Designing a minibinder for a Geothermobacter hydrogeniphilus acyltransferase

The target is the phospholipid/glycerol acyltransferase domain-containing protein of Geothermobacter hydrogeniphilus.

Target sequence: MSLPLFDPAVVPSGVPVRGNRFSRWFGRLLMRLGGWRIEGRFPDAPKMQIIVVPHTSNWDFVVGIQAVIALGIDAHWLAKHTLFESCLGPVLRRLGGIPVNRQAPRGAVEQIVELFNTRPALMLAITPEGTRRKVQHWKSGFYRIAWRAGVPLVPVFIDYRRKVIGILPPHPLSGDYDADLPVIRKLFADVTPKRPSCFQKPG

Starting binder: EEEEEEEEEEEEYLKFKIKLIVLFVQLEEAYERRKSGGGGGDEEFEEAIRELEEFLEKYAKRHPSKKTIKVLEKFVLAYLLS

Modelled complex:
Amino acid sequence: MSLPLFDPAVVPSGVPVRGNRFSRWFGRLLMRLGGWRIEGRFPDAPKMQIIVVPHTSNWDFVVGIQAVIALGIDAHWLAKHTLFESCLGPVLRRLGGIPVNRQAPRGAVEQIVELFNTRPALMLAITPEGTRRKVQHWKSGFYRIAWRAGVPLVPVFIDYRRKVIGILPPHPLSGDYDADLPVIRKLFADVTPKRPSCFQKPG
Amino acid sequence: EEEEEEEEEEEEYLKFKIKLIVLFVQLEEAYERRKSGGGGGDEEFEEAIRELEEFLEKYAKRHPSKKTIKVLEKFVLAYLLS
């Protein structure tokens, strides 16, 4: 019995795409093995900032990546530039990784806004919490990026209880981070993180 | 104690998925280089297939009850036939 993992309309025609039929099939296989589905749809736009809440475990990255492969979207994510200097660098770039030097004099926000301004298309996934262990509150960088680049801010949640990756409508920005932040955080209030996952076997 | 054993199984399955994704990406890159007409692409492609097959066999040997391995082997064969 095979239910659809997601509606074809999840990826409108204007959204940047990559991969082929086999890679999309492979991504769908990975999602079926874990019991995952995708709900919602991306805006029909070539540029957007996606905020994902992968703050509880390394599973969040894997779940997100398999969804990207399954959808065939050309999504990108940022990582420390030193990770790309290893023999896995080409793999990370193929999966959408973009190196960032966090010690550069020019701030990360300005670097990312420039990426949006210089590319004809860019789907960029950002975690507003930073690292899971070191940050207890959201940093404003993700907000300033979307505001200054003028791109839609698309909230995406990962719910481990329902095994759903949810794509929410673009969230309007007022320009006032302190006013918008509580509303944005509330979008994720009912999402079940990986911990405390049920005691049932993960396989 | 039971929670700790479940965390070890989850961690091993997580590492399995990560390695599988890496191997698939490497296979896809080798396939594209082969299709673009590079002579060296055939050797890279065959090595990527061998690495993936060896990885799946090792995992299946350690986890004989896992249905996911049989499904992956079937789909790798379908990819090779395409």
């Amino acid at each position: 019995m095979s239910l659809p993992l997601f509606d074809p309309a999840v990826v409108p025609s204007g959204v940047p795409v990559r991969g082929n039929r086999f890679s999309r099939w492979f991504g769908r296989l990975l999602m079926r093995l874990g019991g995952w589905r995708i709900e919602g749809r991306f805006p029909d736009a070539p540029k957007m900032q996606i905020i994902v809440v992968p703050h509880t475990s390394n599973w969040d990255f894997v779940v997100g990546i398999q969804a990207v492969i399954a959808l065939g979207i050309d999504a990108h994510w940022l990582a420390k530039h030193t990770l790309f200097e290893s023999c896995l660098g080409p793999v990370l770039r193929r999966l959408g990784g973009i190196p960032v030097n966090r010690q550069a004099p020019r701030g990360a926000v300005e670097q990312i806004v420039e990426l949006f301004n210089t590319r004809p298309a860019l789907m960029l996934a950002i975690t507003p919490e930073g690292t899971r262990r070191k940050v207890q509150h959201w940093k404003s960088g993700f907000y300033r990026i979307a505001w200054r680049a003028g791109v839609p801010l698309v909230p995406v949640f990962i719910d481990y209880r329902r095994k759903v990756i949810g794509i929410l409508p673009p969230h309007p920005l007022s320009g006032d981070y302190d006013a918008d932040l509580p509303v944005i955080r509330k979008l994720f209030a009912d999402v079940t993180p990986k911990r405390p996952s049920c005691f049932q076997k993960p396989g | 104690e039971e929670e700790e054993e479940e965390e070890e199984e989850e961690e091993e399955y997580l590492k399995f998925k990560i390695k599988l994704i890496v191997l698939f990406v490497q296979l896809e890159e080798a396939y594209e280089r082969r299709k673009s007409g590079g002579g060296g692409g055939d050797e890279e492609f065959e090595e990527a297939i061998r690495e993936l097959e060896e990885f799946l066999e090792k995992y299946a040997k350690r986890h004989p009850s896992k249905k996911t391995i049989k499904v992956l082997e079937k789909f790798v064969l379908a990819y090779l036939l395409s």

All structures and binding outcomes here are computed from models of the complex, not measured.

Step 1. True or false: H to F at position 63, with Y to M at position 79, strengthens binding. Result: False; predicted binding is essentially unchanged. Neither this variant nor the start docks convincingly, so no contacts can be assigned. The start remains the baseline.

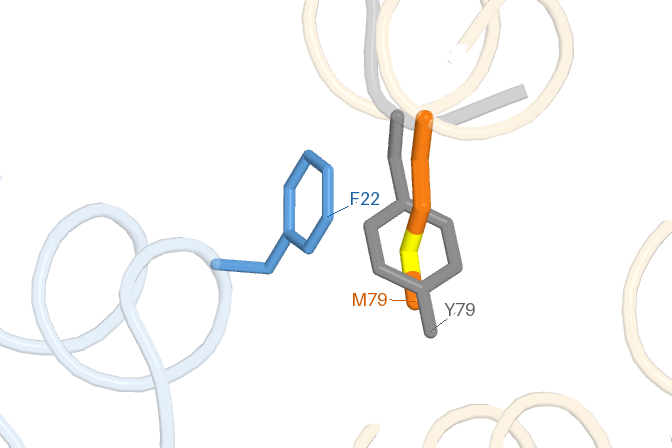
Y to M at position 79 near target F22, with old side chains gray, new ones orange and target residues blue. Throughout, dashed lines are the polar contacts of just the one model drawn; the text follows the consensus of the predictions, so the two can differ.

Step 2. Is E to N at position 28, with Y to M at position 79, likely to hurt the interaction? Result: No, it is predicted to help. A defined pose appears: binder N28 hydrogen-bonds to target loop residue N20, and M79, in the binder's third helix, rests against target F22. Since M79 brought no gain in step 1, the neutral amide at 28 may matter more, though it is not tested alone. This becomes the baseline.

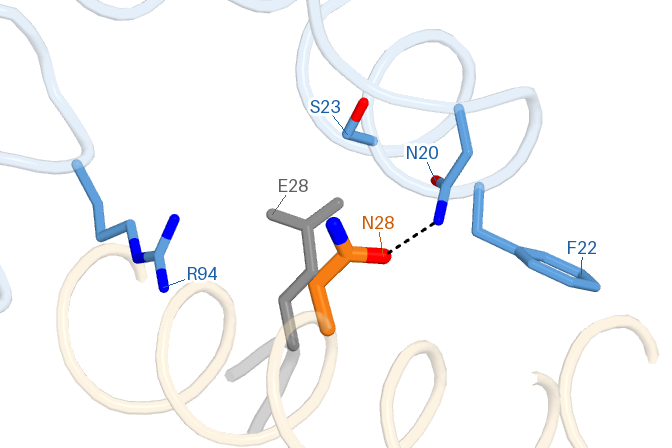
E to N at position 28, with target N20, F22, S23 and R94.

Step 3. What would you anticipate from L to Y at position 20 and V to W at position 71? Result: A large predicted decline. In the baseline, binder L20 meets target F26 and V71 meets target L29. The variant has no reliable pose, perhaps because one or both rings are too bulky.

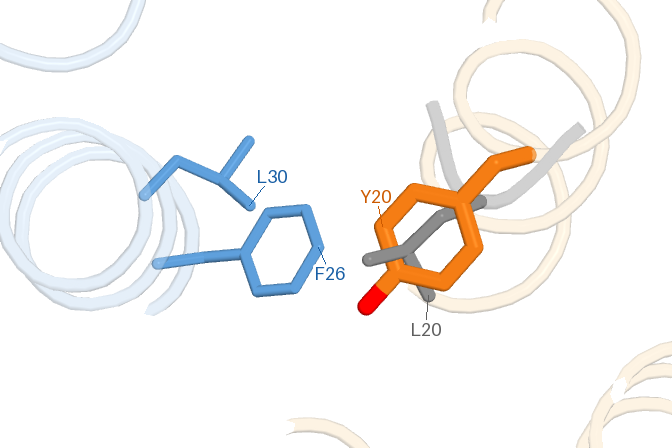
L to Y at position 20, with target F26 and L30.

Step 4. Would I to L at position 18 and M to F at position 79 make the binder better? Result: Probably not; it looks far worse in the model. Binder I18 had touched target V62, and M79 target F22, but docking is now uncertain. Both edits stay hydrophobic, suggesting that shape matters at one site or both.

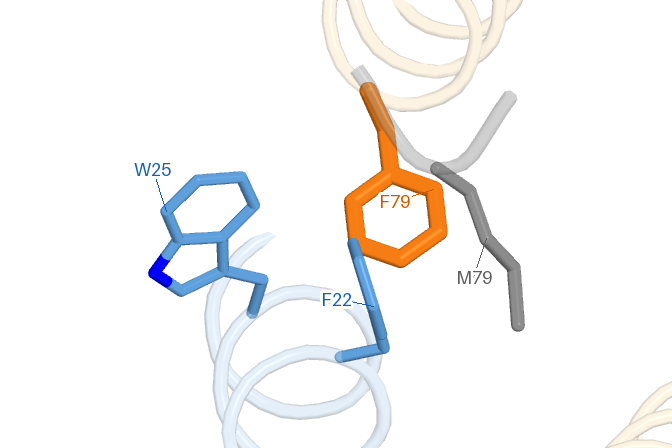
M to F at position 79, overlaid on the earlier pose, with target F22 and W25.

Step 5. True or false: with F to L at position 24 and E to R at position 32, the binder binds less well than the baseline. Result: True, predicted binding is much weaker. Binder F24 had lain against target S23 and F26, while E32 hydrogen-bonded to target N20. Removing the ring or reversing the charge could explain the lost pose.

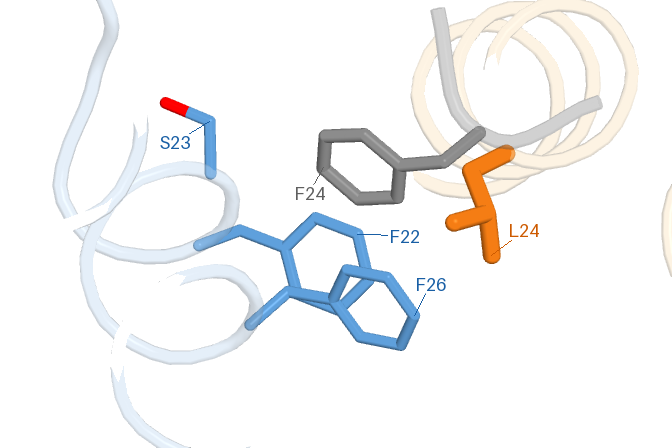
F to L at position 24, with target F22, S23 and F26.

Step 6. True or false: E to A at position 29 strengthens binding. Result: True, predicted binding improves. Binder A29 still touches target R94 but gives up the salt bridge, which appears dispensable. Binder Q26 gains target V91 and L72 gains target F26, while F75 loses target F22 and F26. Small, helix-friendly alanine may let the binder's first helix settle better. The edit joins the baseline.

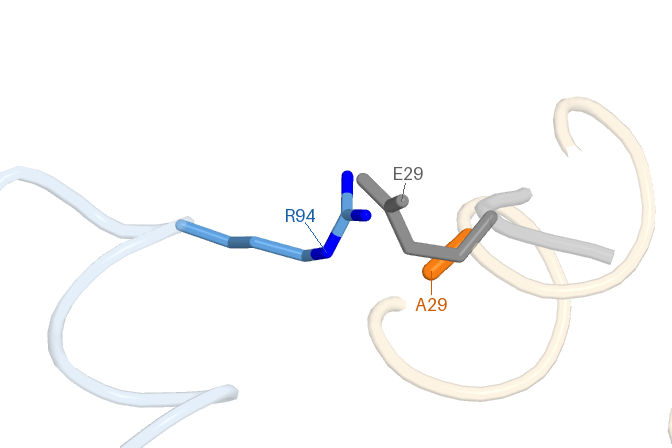
E to A at position 29, with target R94.

Step 7. Is V to A at position 71 likely to hurt the interaction? Result: No, the prediction stays about the same. The shorter side chain loses target L29, while binder E10 picks up target W59 and F75 regains target F26, possibly compensating. The baseline keeps V71.

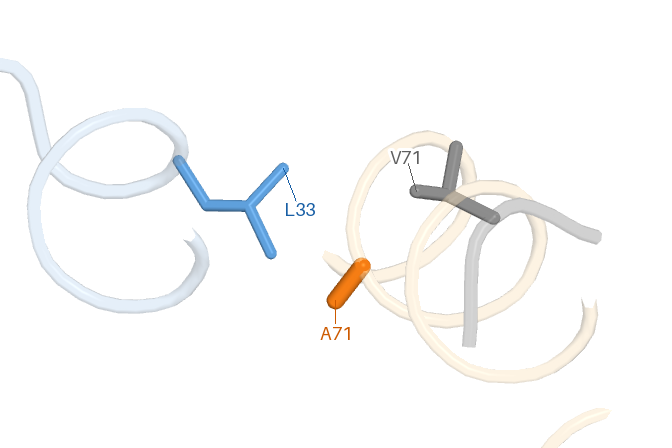
V to A at position 71, with the old binder overlaid on the new pose, near target L33.

Step 8. What would you expect from N to H at position 28? Result: A steep decline in predicted binding. Binder N28 had hydrogen-bonded to target N20, and this single edit leaves no dependable pose. Histidine can also form hydrogen bonds, but its larger ring probably fits poorly beside the target's loop.

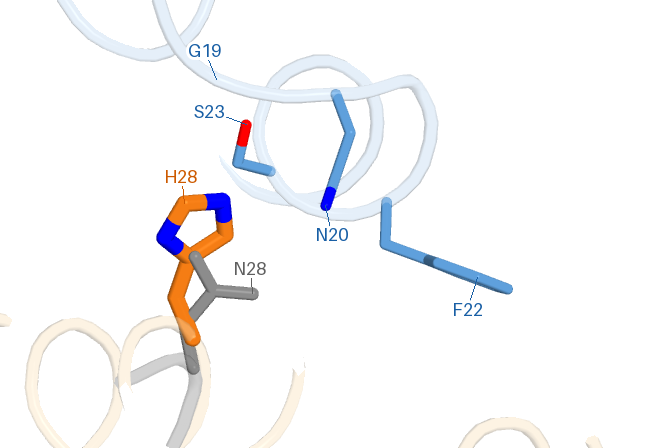
N to H at position 28, with target G19, N20, F22 and S23.

Step 9. Would L to N at position 14 and F to A at position 75 improve the binder? Result: Probably not; the prediction is far worse. Binder L14 had covered target W59 and V62, and F75 target W25 and L29. Both edits remove hydrophobic surface, a plausible reason that docking becomes uncertain.

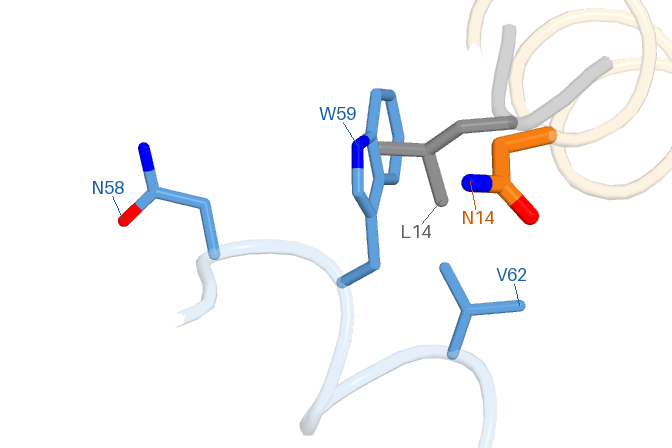
L to N at position 14, with target N58, W59 and V62.

Step 10. True or false: with L to V at position 20 and A to S at position 29, the binder falls behind the baseline. Result: True, it is predicted to bind less well. Binder V20 still reaches target F26, S29 adds a hydrogen bond to target R94, and F75 regains target F22 and F26. These contacts do not explain the decline, though both new residues favor helices less than the old ones.

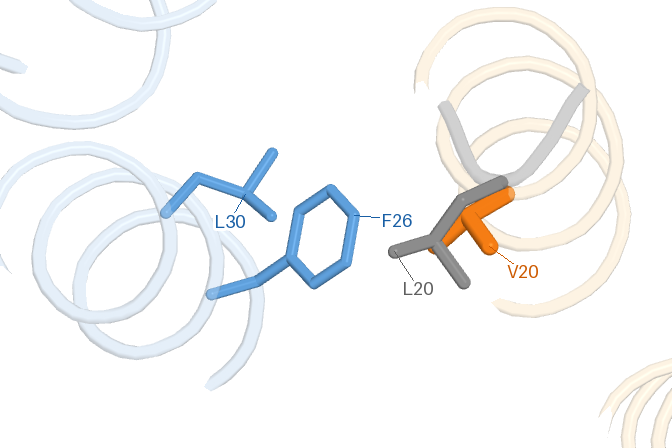
L to V at position 20, with target F26 and L30.

Step 11. True or false: F to L at both positions 24 and 75 strengthens binding. Result: False; modelled binding gets much weaker. Binder F24 had contacted target F22, S23 and F26, and F75 target W25 and L29. As in step 5, a variant with L24 has no clear pose. This aromatic target helix may need rings opposite it, though neither edit is isolated.

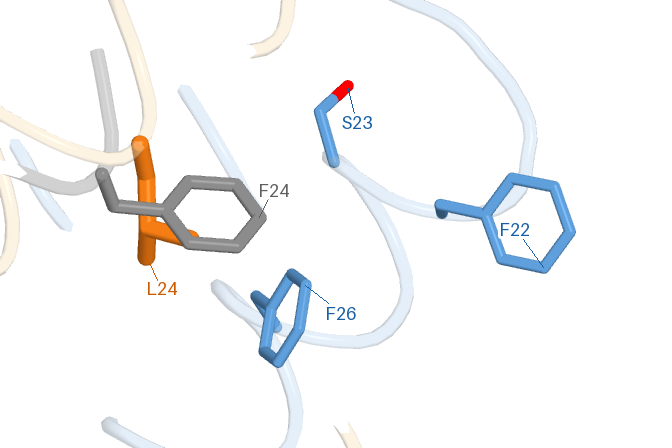
F to L at position 24, with target F22, S23 and F26.

Step 12. Are L to V at position 20 and L to R at position 72 likely to hurt? Result: Yes, predicted binding weakens. Binder V20 keeps target F26, but R72 lacks leucine's contacts with target F26 and L29. Binder I21 also loses target F26 and T68 loses target L33, although F75 gains target F26. A charge probably suits this oily patch poorly, but V20, shared with step 10, may contribute.

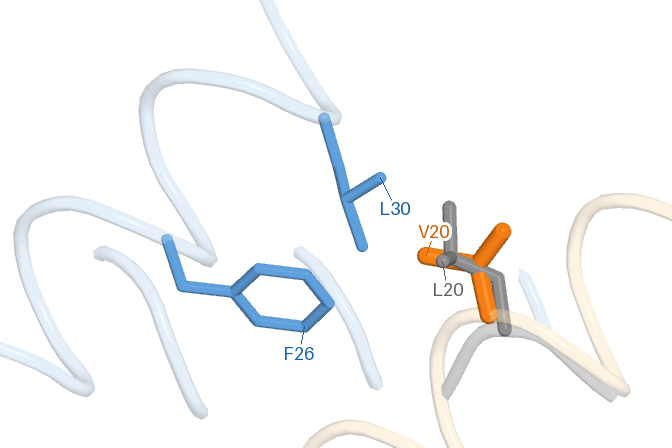
L to V at position 20, with target F26 and L30.

Step 13. What would you anticipate from Y to I at position 13 and L to F at position 20? Result: A large predicted decline. Binder Y13 had leaned on target W59, and L20 on target F26. As in step 3, a ring at 20 accompanies a lost pose, though removing the tyrosine could also be responsible.

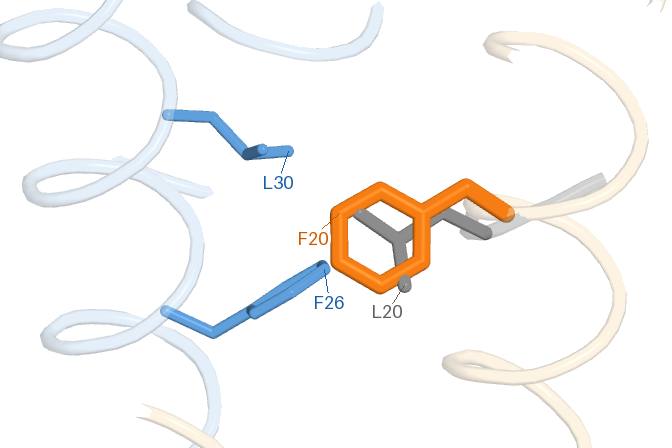
L to F at position 20, with target F26 and L30.

Step 14. Would E to A at position 6 and L to A at position 80 make the binder better? Result: Probably, yes; the predicted gain is large. Neither position steadily touches the target, before or after. Binder F75 trades target L29 for F26, and L72 loses target F26, which hardly explains the gain. An effect on the binder's own fold is possible. Both edits enter the baseline.

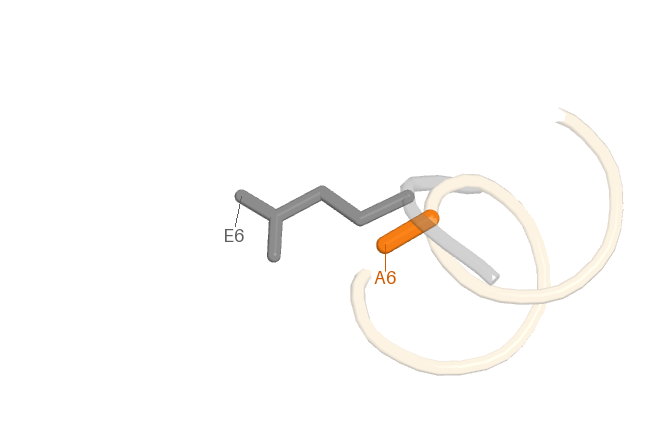
E to A at position 6, with no target residue close enough to draw.

Step 15. True or false: with I to P at position 21 and F to A at position 24, the binder no longer matches the baseline. Result: True, predicted binding is far weaker. Binder I21 had nestled among target F26, L30 and L95, with F24 against target S23 and F26. Proline disrupts helices and alanine removes the ring, so either could cost the pose.

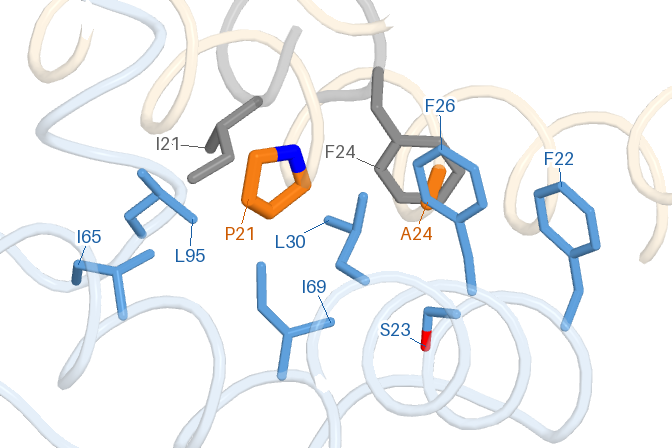
I to P at position 21 and F to A at position 24, with target F22, S23, F26, L30, I65, I69 and L95.

Step 16. True or false: F to I at position 24 and V to F at position 25 strengthen binding. Result: False; predicted binding drops sharply, with no trustworthy pose. Binder V25 had fitted against target V91, R94 and L95, where a ring may be too large. Isoleucine may also cover target S23 and F26 less well than F24 does.

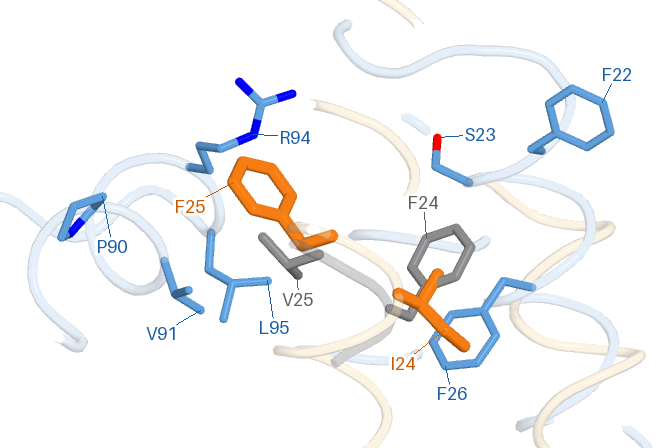
F to I at position 24 and V to F at position 25, overlaid on the earlier pose, with target F22, S23, F26, P90, V91, R94 and L95.

Step 17. Are K to L at position 17 and Q to L at position 26 likely to hurt? Result: No, they are predicted to help. Binder L17 keeps target W59 and V62 but gives up lysine's hydrogen bond to target Q66, and L26 keeps target V91. Binder L72 gains target L33, and F75 regains target L29. Leucine plausibly suits these nonpolar neighbors better, though the edits cannot be credited separately. Both are kept.

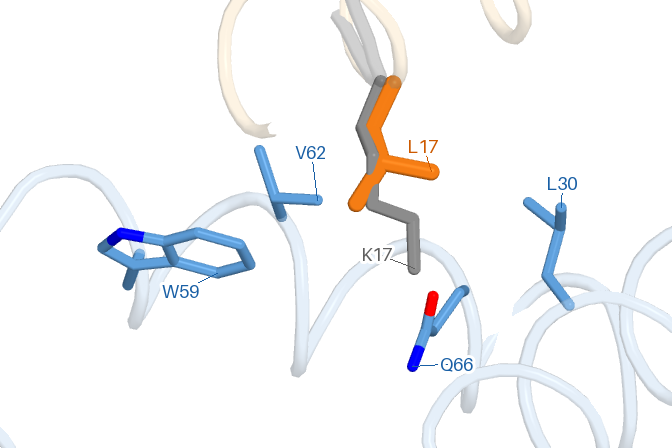
K to L at position 17, with target L30, W59, V62 and Q66.

The step 17 design is the best overall, with a confidently modelled interface and far better predicted binding than the start. It carries A6, L17, L26, N28, A29, M79 and A80.

Final binder: EEEEEAEEEEEEYLKFLIKLIVLFVLLNAAYERRKSGGGGGDEEFEEAIRELEEFLEKYAKRHPSKKTIKVLEKFVLAMALS

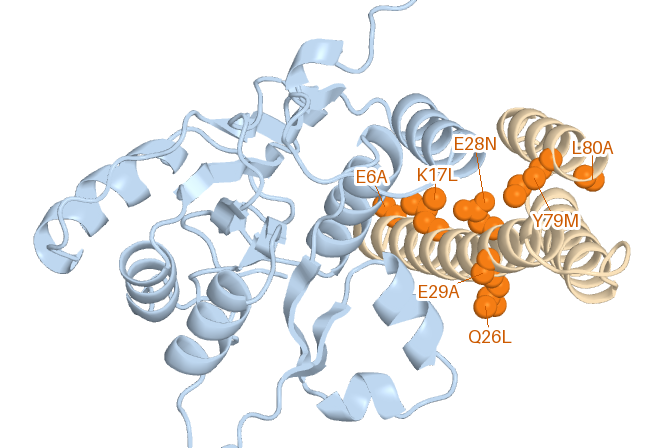
The final complex, with the target pale blue, the binder pale orange and side chains that differ from the start as orange spheres.

The predictions favor a largely hydrophobic face built from the binder's first and third helices. Binder Y13, L14, L17 and I18 cover the target's W59 and V62 patch. Aliphatic L20 and I21 and aromatic F24 gather around target F26, while V22, V25 and L26 meet target V91. From the third helix, L72 lies against target L29 and L33, F75 spans target F22, W25, F26 and L29, and flexible M79 meets target F22.

At the edges, the models favor N28 and E32 hydrogen-bonding to target N20, and alanine at binder position 29 beside target R94. Binder E10 forms a salt bridge with target K194, and the alanines at 6 and 80 are favored as a pair.

The predictions argue most directly against histidine at binder position 28. On the weaker evidence of paired edits, they also disfavor replacing L20, F24 or F75, and placing polar residues at 14 or 72, proline at 21, arginine at 32, or bulky rings at 25, 71 or 79.